Editing a helical minibinder against Response regulator 2

An arginine stands out from one helix of Response regulator 2, a protein from Liliopsida, placing a positive charge at the edge of a patch of leucines. The site continues across a neighboring strand to a stretch rich in glutamates. The binder is a 72-residue minibinder that meets this surface with its first two helices. All structures and outcomes here are model predictions, so experiments might show something different.

Target sequence: MAAAATATPSVAPESGDRKAVAPPVDAVDLELELEEKHVLAVDDSSVDRAVIAKILRSSKYRVTTVDSATRALELLALGLVPDVNMIITDYWMPGMTGYELLKHVKESSALRAIPVVIMSSENVPTRISRCLEEGAEDFLLKPVRPADVSRLCSRIR

Starting binder sequence: GMSEKERYLERRRASLRKRLPLIREYLKRVKDPGAAEVLMQHLEYQLEKSEKLGMPEAAAEIRRLIAEARAR

Predicted starting complex, target first:
């Protein structure tokens, strides 16, 4: 076994510690459960929100659903829904659009690392380009399919 | 010394401890049923994790918060 962590396994407790080198394979299941990738899904349509949540959960994501971008941003900014690995948001929503949510997330030093994916039923090239230029990770046309989610999974930690 | 696994688990425990007071204060002020519902989703997840992390005091607090939120 390569000591992938070649960091000083010689560190015994009397002075050093063993970084153990051993990957905790039997503990990987617990770690994976605790590290479920967490998606915040934002969509004001109860039907569309349920559909995207089902697809994401079938891909083993933990999903929190929110019916407004304003509420999503408030909870994110307050740190009340931590450990979000991706935001997927509808584009058109009352009050704050998904585009405005994207901008707020990317303007925040605390949140900008979170990938944001925009969903829309409309294929408007200039709108797609603007979302990507503002830092969106991807832009998906509704209906979102399991293959779209599989592609996102390969890019999200 | 702690292993990498144990350091990871302790970070998760610390993170959960830091978030509970914030959620408690927010629940006292929230009047929007939609925001309360989002926080309920999060609390139910955190309850499960507190039990798997071996945090009985945190689990008891989370159960209390869930009960308070449902009583509205």
């Amino acid at each position: 076994m390569a000591a992938a962590a070649t960091a000083t396994p010689s560190v015994a407790p009397e002075s050093g510690d063993r970084k153990a080198v051993a990957p905790p394979v039997d503990a990987v299941d617990l770690e994976l459960e605790l590290e479920e990738k967490h998606v915040l899904a934002v969509d004001d349509s109860s039907v569309d929100r349920a559909v995207i949540a089902k697809i994401l959960r079938s891909s083993k994501y933990r999903v929190t659903t929110v019916d407004s971008a304003t509420r999503a941003l408030e909870l994110l900014a307050l740190g009340l829904v931590p450990d979000v690995n991706m935001i997927i948001t509808d584009y058109w929503m009352p009050g704050m659009t998904g585009y405005e949510l994207l901008k707020h997330v990317k303007e925040s030093s605390a949140l900008r690392a979170i990938p944001v994916v925009i969903m829309s039923s409309e294929n408007v090239p200039t709108r797609i380009s603007r979302c990507l230029e503002e830092g969106a990770e991807d832009f998906l046309l509704k209906p979102v399919r399991p293959a779209d989610v599989s592609r996102l999974c390969s890019r999200i930690r | 010394g702690m292993s990498e696994k144990e350091r990871y688990l302790e970070r998760r425990r610390a993170s959960l401890r830091k978030r509970l007071p914030l959620i408690r204060e927010y629940l006292k002020r929230v009047k929007d049923p939609g925001a309360a519902e989002v926080l309920m989703q999060h609390l139910e997840y955190q309850l499960e994790k507190s039990e798997k992390l071996g945090m009985p005091e945190a689990a008891a607090e989370i159960r209390r918060l869930i009960a308070e939120a449902r009583a509205r």

In the starting complex, binder Asp32 forms a salt bridge with that arginine, target Arg71, and binder Tyr26 lies across target Leu75, Leu78 and Leu80. Binder Gln41 and His42 hydrogen bond to the target's strand. Each design is compared with the baseline, meaning the best design so far, which at first is this one.

The Gly1His change is predicted to be neutral for binding. Neither glycine nor histidine makes a lasting contact with the target from the binder's N-terminal tip. The pose shifts and binder Arg12 gains a salt bridge with target Glu35, without evident benefit. The baseline stays.

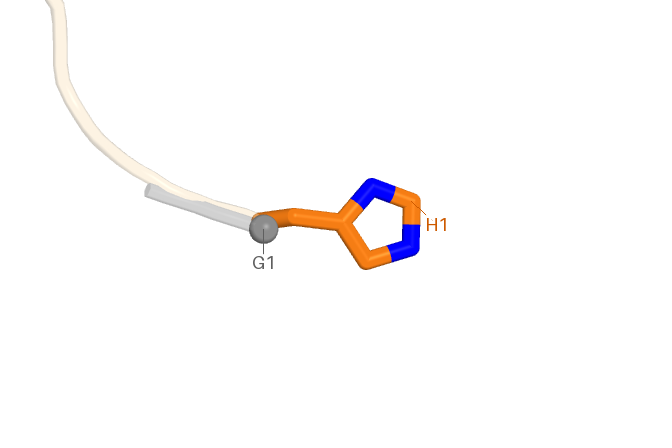
Gly1His is shown with the old residue in gray and the new one in orange; target residues, blue in the close-ups, are too distant to appear here. Dashes in these pictures mark polar contacts in a single prediction; some don't hold up in repeat predictions, and the text doesn't count them.

Under Tyr8His, the computed affinity of this binder does not move appreciably. The tyrosine on helix 1 rests against target Glu35, whereas the smaller histidine only grazes target Glu31 and Glu35. That packing appears to contribute little in this pose, and Tyr8 stays.

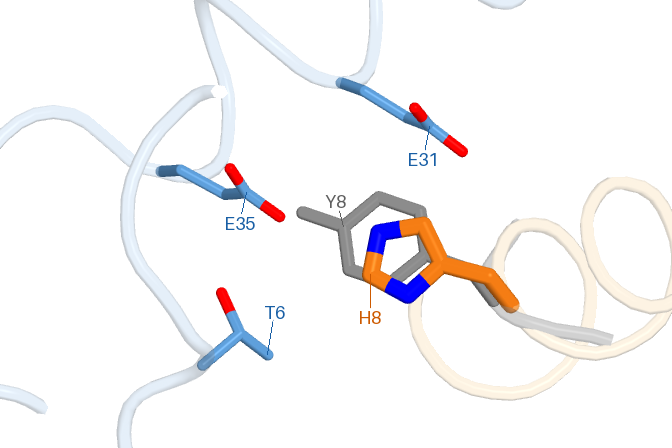
Tyr8His is shown with target Thr6, Glu31 and Glu35.

The His42Tyr variant is predicted to bind less strongly. On helix 2, the histidine hydrogen bonds to target Arg62 and sits against target Pro82. The variant cannot be placed reliably on the target, so its contacts are unknown, though the longer ring may be a poor fit for this space. His42 is retained.

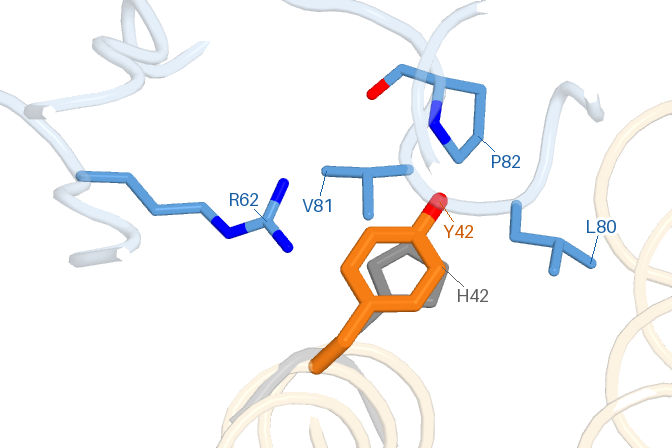
His42Tyr is shown with target Arg62, Leu80, Val81 and Pro82.

The Arg19Leu change greatly helps predicted binding. The arginine on helix 1 hydrogen bonds to the backbone of target Gly79 and touches target Pro82. Leucine gives up the hydrogen bond and nestles against both Leu80 and Pro82 of the target. This nonpolar loop plausibly prefers a hydrophobic partner to a charge that is costly to remove from water. The pose also shifts, bringing binder Ala35 against target Leu75 and binder Asp32 near the like charge of target Glu74. This design becomes the baseline.

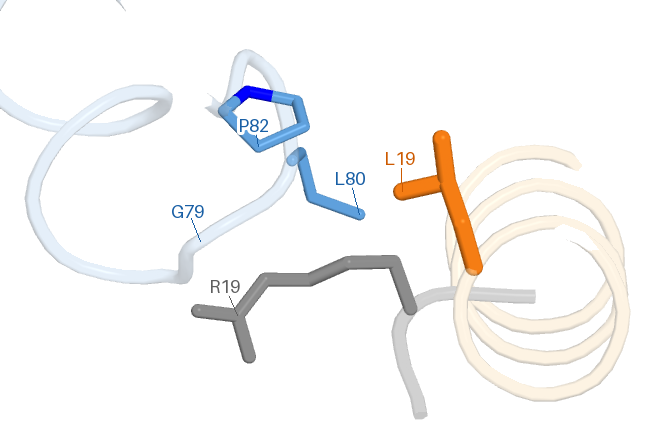
Arg19Leu is shown with target Gly79, Leu80 and Pro82.

Under Ile23Lys, the modelled affinity moves sharply downward. The isoleucine on helix 1 only brushes target Leu80, and lysine makes fuller contact with it. The likely cost is a charge beside a hydrophobic patch, perhaps along with poorer packing inside the binder. The edit is dropped.

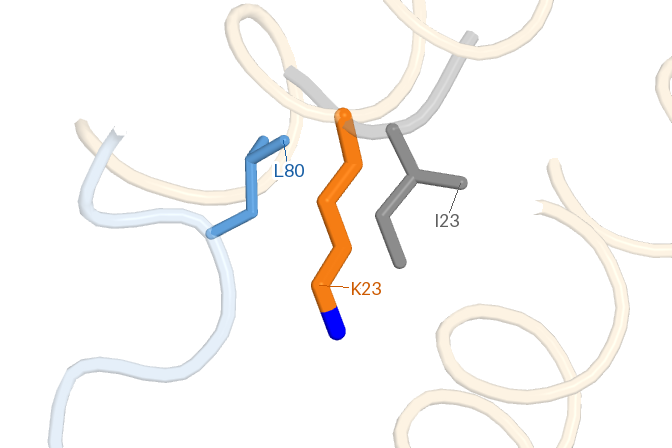
Ile23Lys is shown beside target Leu80.

The Ala35Ser variant is expected to bind about as strongly as the baseline. Alanine, near the start of helix 2, fits against target Arg71 and Leu75. Serine preserves this fit and adds a hydrogen bond to the arginine. Elsewhere, binder Lys49 gains a salt bridge with target Glu36, and binder Asp32 is no longer close to target Glu74. The new polar bonds may merely replace interactions with water. Ala35 stays.

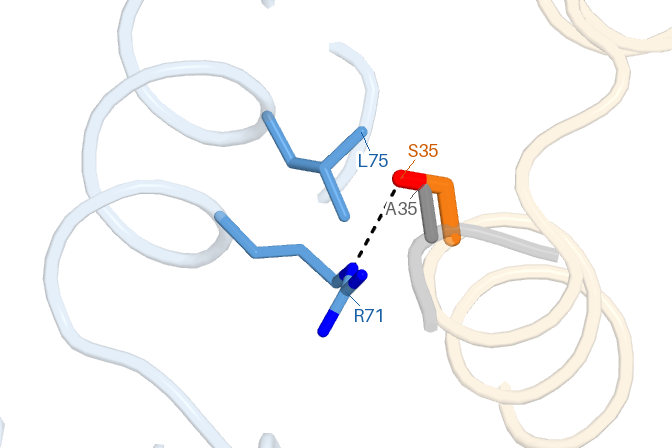
Ala35Ser is shown with target Arg71 and Leu75.

The Gln41Glu change hurts predicted binding. From helix 2, glutamine lies against target Thr64 and Thr65, hydrogen bonding to both the backbone and side chain of the latter. Glutamate holds no stable contact, probably because its carboxylate cannot donate a hydrogen bond as the amide can. The pose shifts, and although binder Lys5 and Leu39 find new packing, binder Tyr26 and Ala35 leave target Leu75, and binder His42 leaves target Pro82. Gln41 is retained.

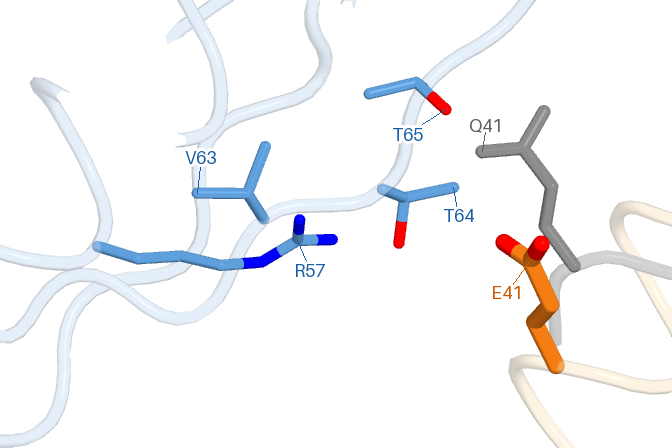
Gln41Glu is shown with target Arg57, Val63, Thr64 and Thr65.

Under Glu4Phe, the computed affinity stays about level. The glutamate, early in helix 1, skims target Leu30, while phenylalanine leans on target Glu31. An aromatic ring presumably gains little against a charged side chain at the rim of the site. The baseline is unchanged.

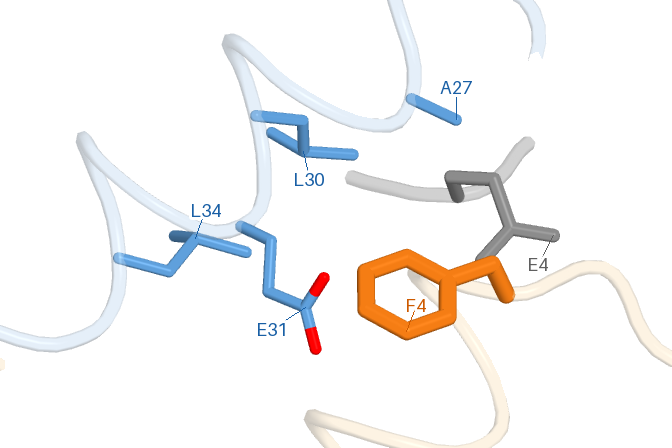
Glu4Phe is shown with target Ala27, Leu30, Glu31 and Leu34.

The Leu39Gln variant is predicted to bind much less strongly. Leucine on helix 2 contacts target Leu80, and glutamine keeps that contact while adding a hydrogen bond to the same residue's backbone. Binder His42 gains contacts too. However, binder Leu19 comes away from target Leu80, and binder Tyr26 loses its hydrogen bond to target Glu74. A polar amide seems to disturb the hydrophobic cluster by more than the new bonds repay. Leu39 stays.

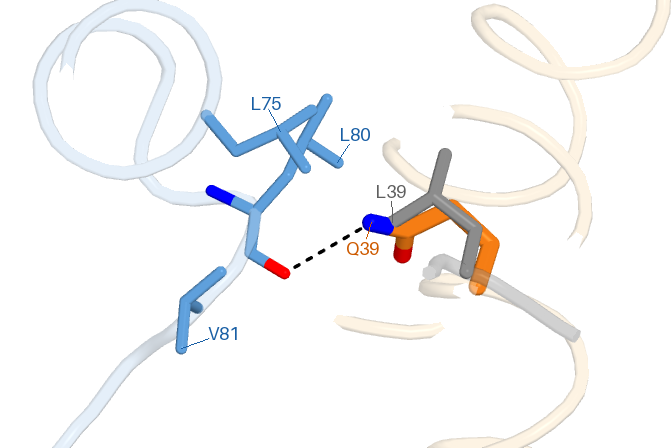
Leu39Gln is shown with target Leu75, Leu80 and Val81.

The Tyr26Thr change badly hurts modelled binding. The tyrosine reaches from helix 1 to cover target Leu75, Leu78 and Leu80, and it hydrogen bonds to target Glu74. No dependable pose emerges with threonine, which is probably too short to do either job. The edit is dropped.

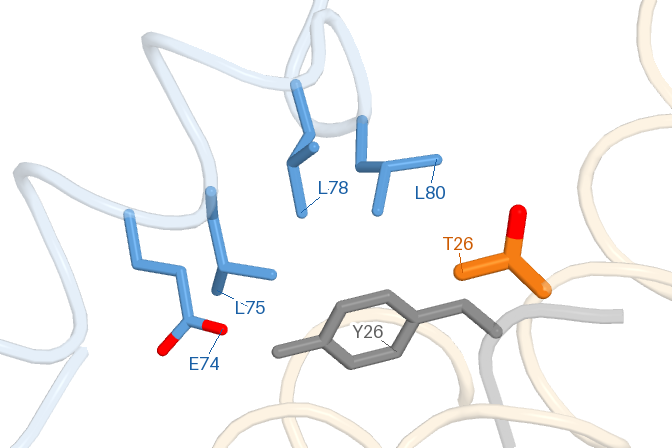
Tyr26Thr is shown with target Glu74, Leu75, Leu78 and Leu80.

Under Ile23Glu, the predicted affinity moves downward. Both side chains make only glancing contact with target Leu80, so the direct contacts explain little. Binder Leu19 loses its hold on that leucine, while binder Lys5, Leu39 and Leu53 gain packing elsewhere. Since charges of both signs fare worse at position 23, its nonpolar character is probably what matters. Ile23 stays.

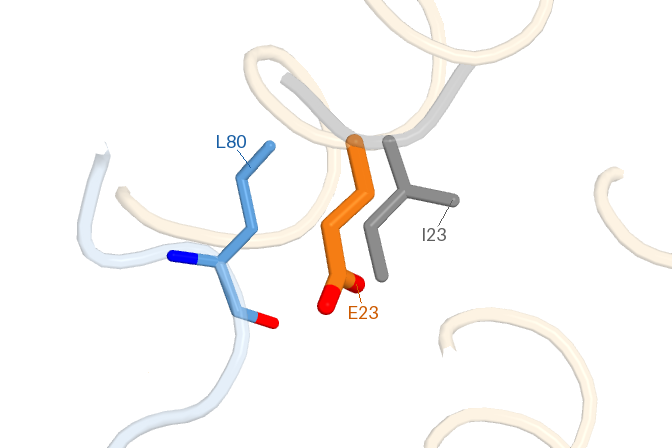
Ile23Glu is shown beside target Leu80.

The Asp32Gln variant is expected to bind far less strongly. Aspartate, in the loop between helices 1 and 2, forms the salt bridge with target Arg71. Neutral glutamine hardly reaches the arginine, and binder Ala35 loses contact with target Leu75. The salt bridge appears to be worth much more than any relief from repulsion by target Glu74. Asp32 is retained.

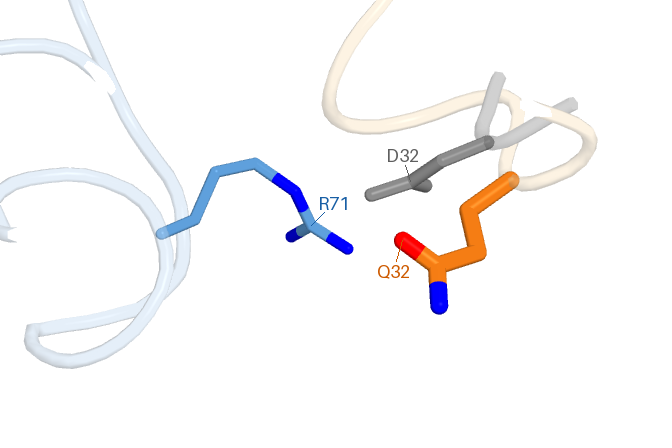
Asp32Gln is shown beside target Arg71.

The Ala35Asp change severely hurts predicted binding. Where alanine fits against target Arg71 and Leu75, aspartate leaves the binder's placement uncertain. The nearby arginine might seem to invite an acid, but a carboxylate here would probably be crowded and partly buried against the leucine. The tolerance of small, uncharged serine agrees with this reading. Ala35 stays.

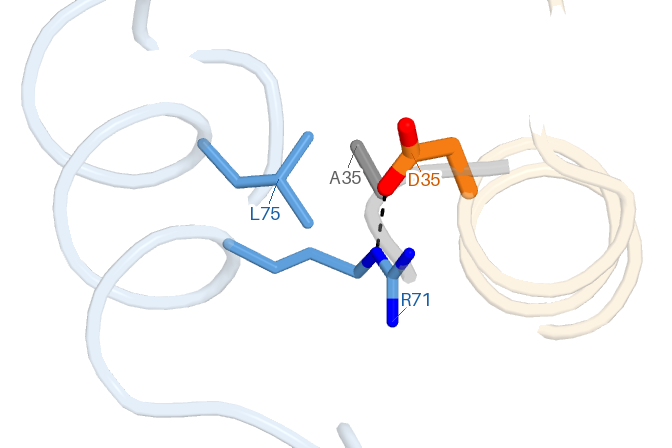
Ala35Asp is shown with target Arg71 and Leu75.

Under Glu4Arg, the modelled affinity is essentially unmoved. Arginine replaces a faint contact with target Leu30 by a salt bridge with target Glu31. In the shifted pose, binder Lys5 meets target Leu30, binder Tyr45 meets target Glu36, and binder Lys49 pairs with target Glu33. Exposed salt bridges often yield little in water, and the similar results for glutamate, phenylalanine and arginine suggest that position 4 is peripheral. The baseline stays.

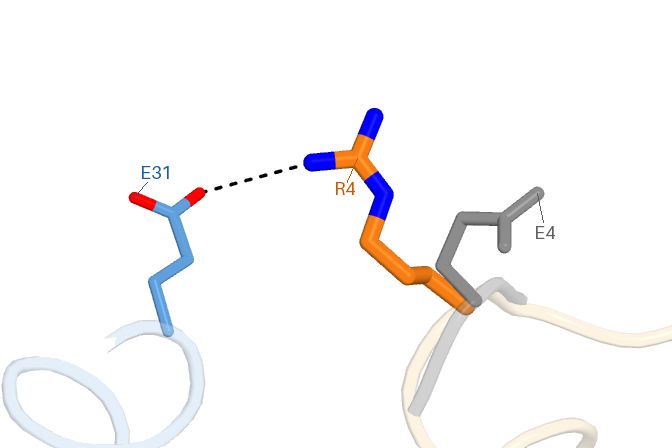
Glu4Arg is shown beside target Glu31.

The Gly34Asp variant is predicted to bind much less strongly. The glycine at the start of helix 2 just grazes target Arg71, and the variant gives no trustworthy pose from which to read contacts. An added side chain may obstruct the helix's approach, or its charge may be repelled by nearby target Asp67. Gly34 is retained.

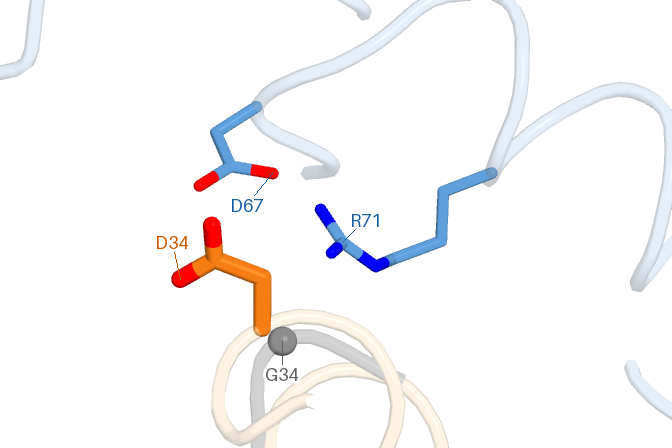
Gly34Asp is shown with target Asp67 and Arg71.

The Leu19Phe change hurts computed binding. Leucine touches both Leu80 and Pro82 of the target, whereas phenylalanine keeps only the proline as the pose shifts. With leucine outperforming both arginine and phenylalanine, this spot appears to select for shape as well as hydrophobicity. Leu19 stays.

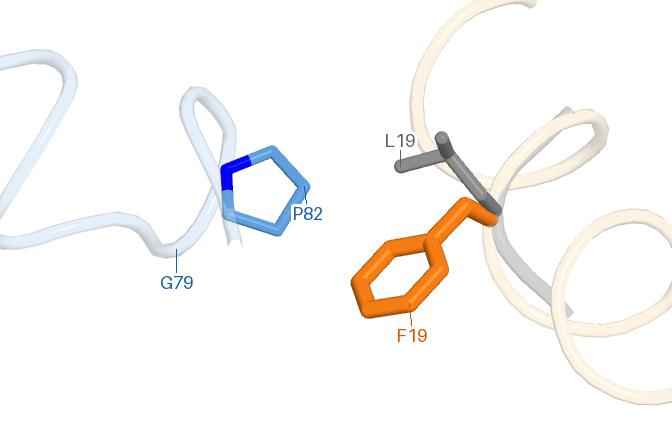
Leu19Phe is shown with target Gly79 and Pro82.

Under Leu53Tyr, the predicted affinity moves upward. The leucine at the end of helix 2 has no persistent contact with the target. Tyrosine reaches target Val28 and Glu33, packing against both and hydrogen bonding to the glutamate, so a ring with a polar tip seems well matched to this mixed surface. A shift in pose may contribute as well: binder Glu4 settles on target Leu30, binder Lys5 touches target Val25 and hydrogen bonds to the backbone of target Val28, and binder Asp32 moves clear of target Glu74. This design becomes the baseline.

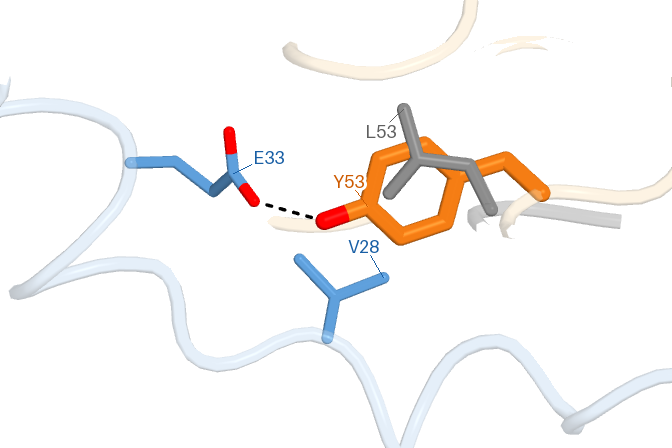
Leu53Tyr is shown with target Val28 and Glu33.

The best design overall is Arg19Leu + Leu53Tyr. Its predicted binding is far better than that of the starting binder, and its interface is modelled with confidence.

Final binder sequence: GMSEKERYLERRRASLRKLLPLIREYLKRVKDPGAAEVLMQHLEYQLEKSEKYGMPEAAAEIRRLIAEARAR

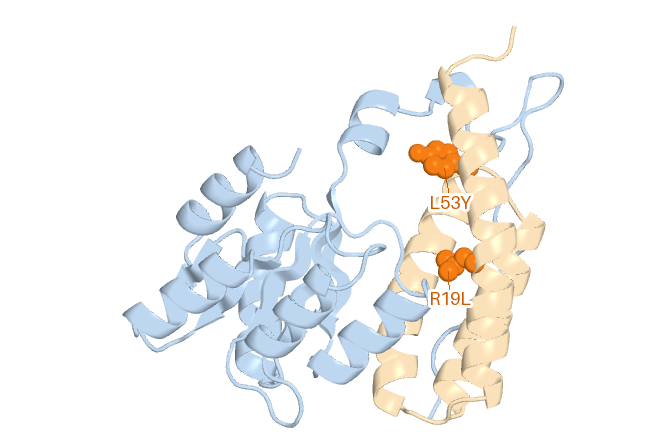
The final complex is shown with the target in pale blue, the binder in pale orange, and the side chains from Arg19Leu + Leu53Tyr as orange spheres.

The predictions favor a binder that covers target Leu75, Leu78, Leu80 and Pro82 with well-fitted hydrophobic groups. On the binder, this means leucine at 19, nonpolar side chains at 23 and 39, and a tyrosine at 26 that also hydrogen bonds to target Glu74. Around that patch, they favor specific polar partners: binder Asp32 for target Arg71, binder Gln41 for target Thr65, and binder His42 for target Arg62. Binder positions 34 and 35 do best small and uncharged, with glycine at the first and alanine or serine at the second. A tyrosine at binder position 53 extends the interface to target Val28 and Glu33.

The changes to avoid in the binder, by these predictions, are arginine or phenylalanine at 19, either charge at 23, a short side chain at 26, loss of the acid at 32, a polar amide at 39, an acid at 34, 35 or 41, and a larger ring at 42. Binder positions 1, 4 and 8 tolerate the edits tried but gain nothing clear from them. An extra hydrogen bond or salt bridge does not reliably improve predicted binding, especially when it comes at the expense of packing around target Leu80.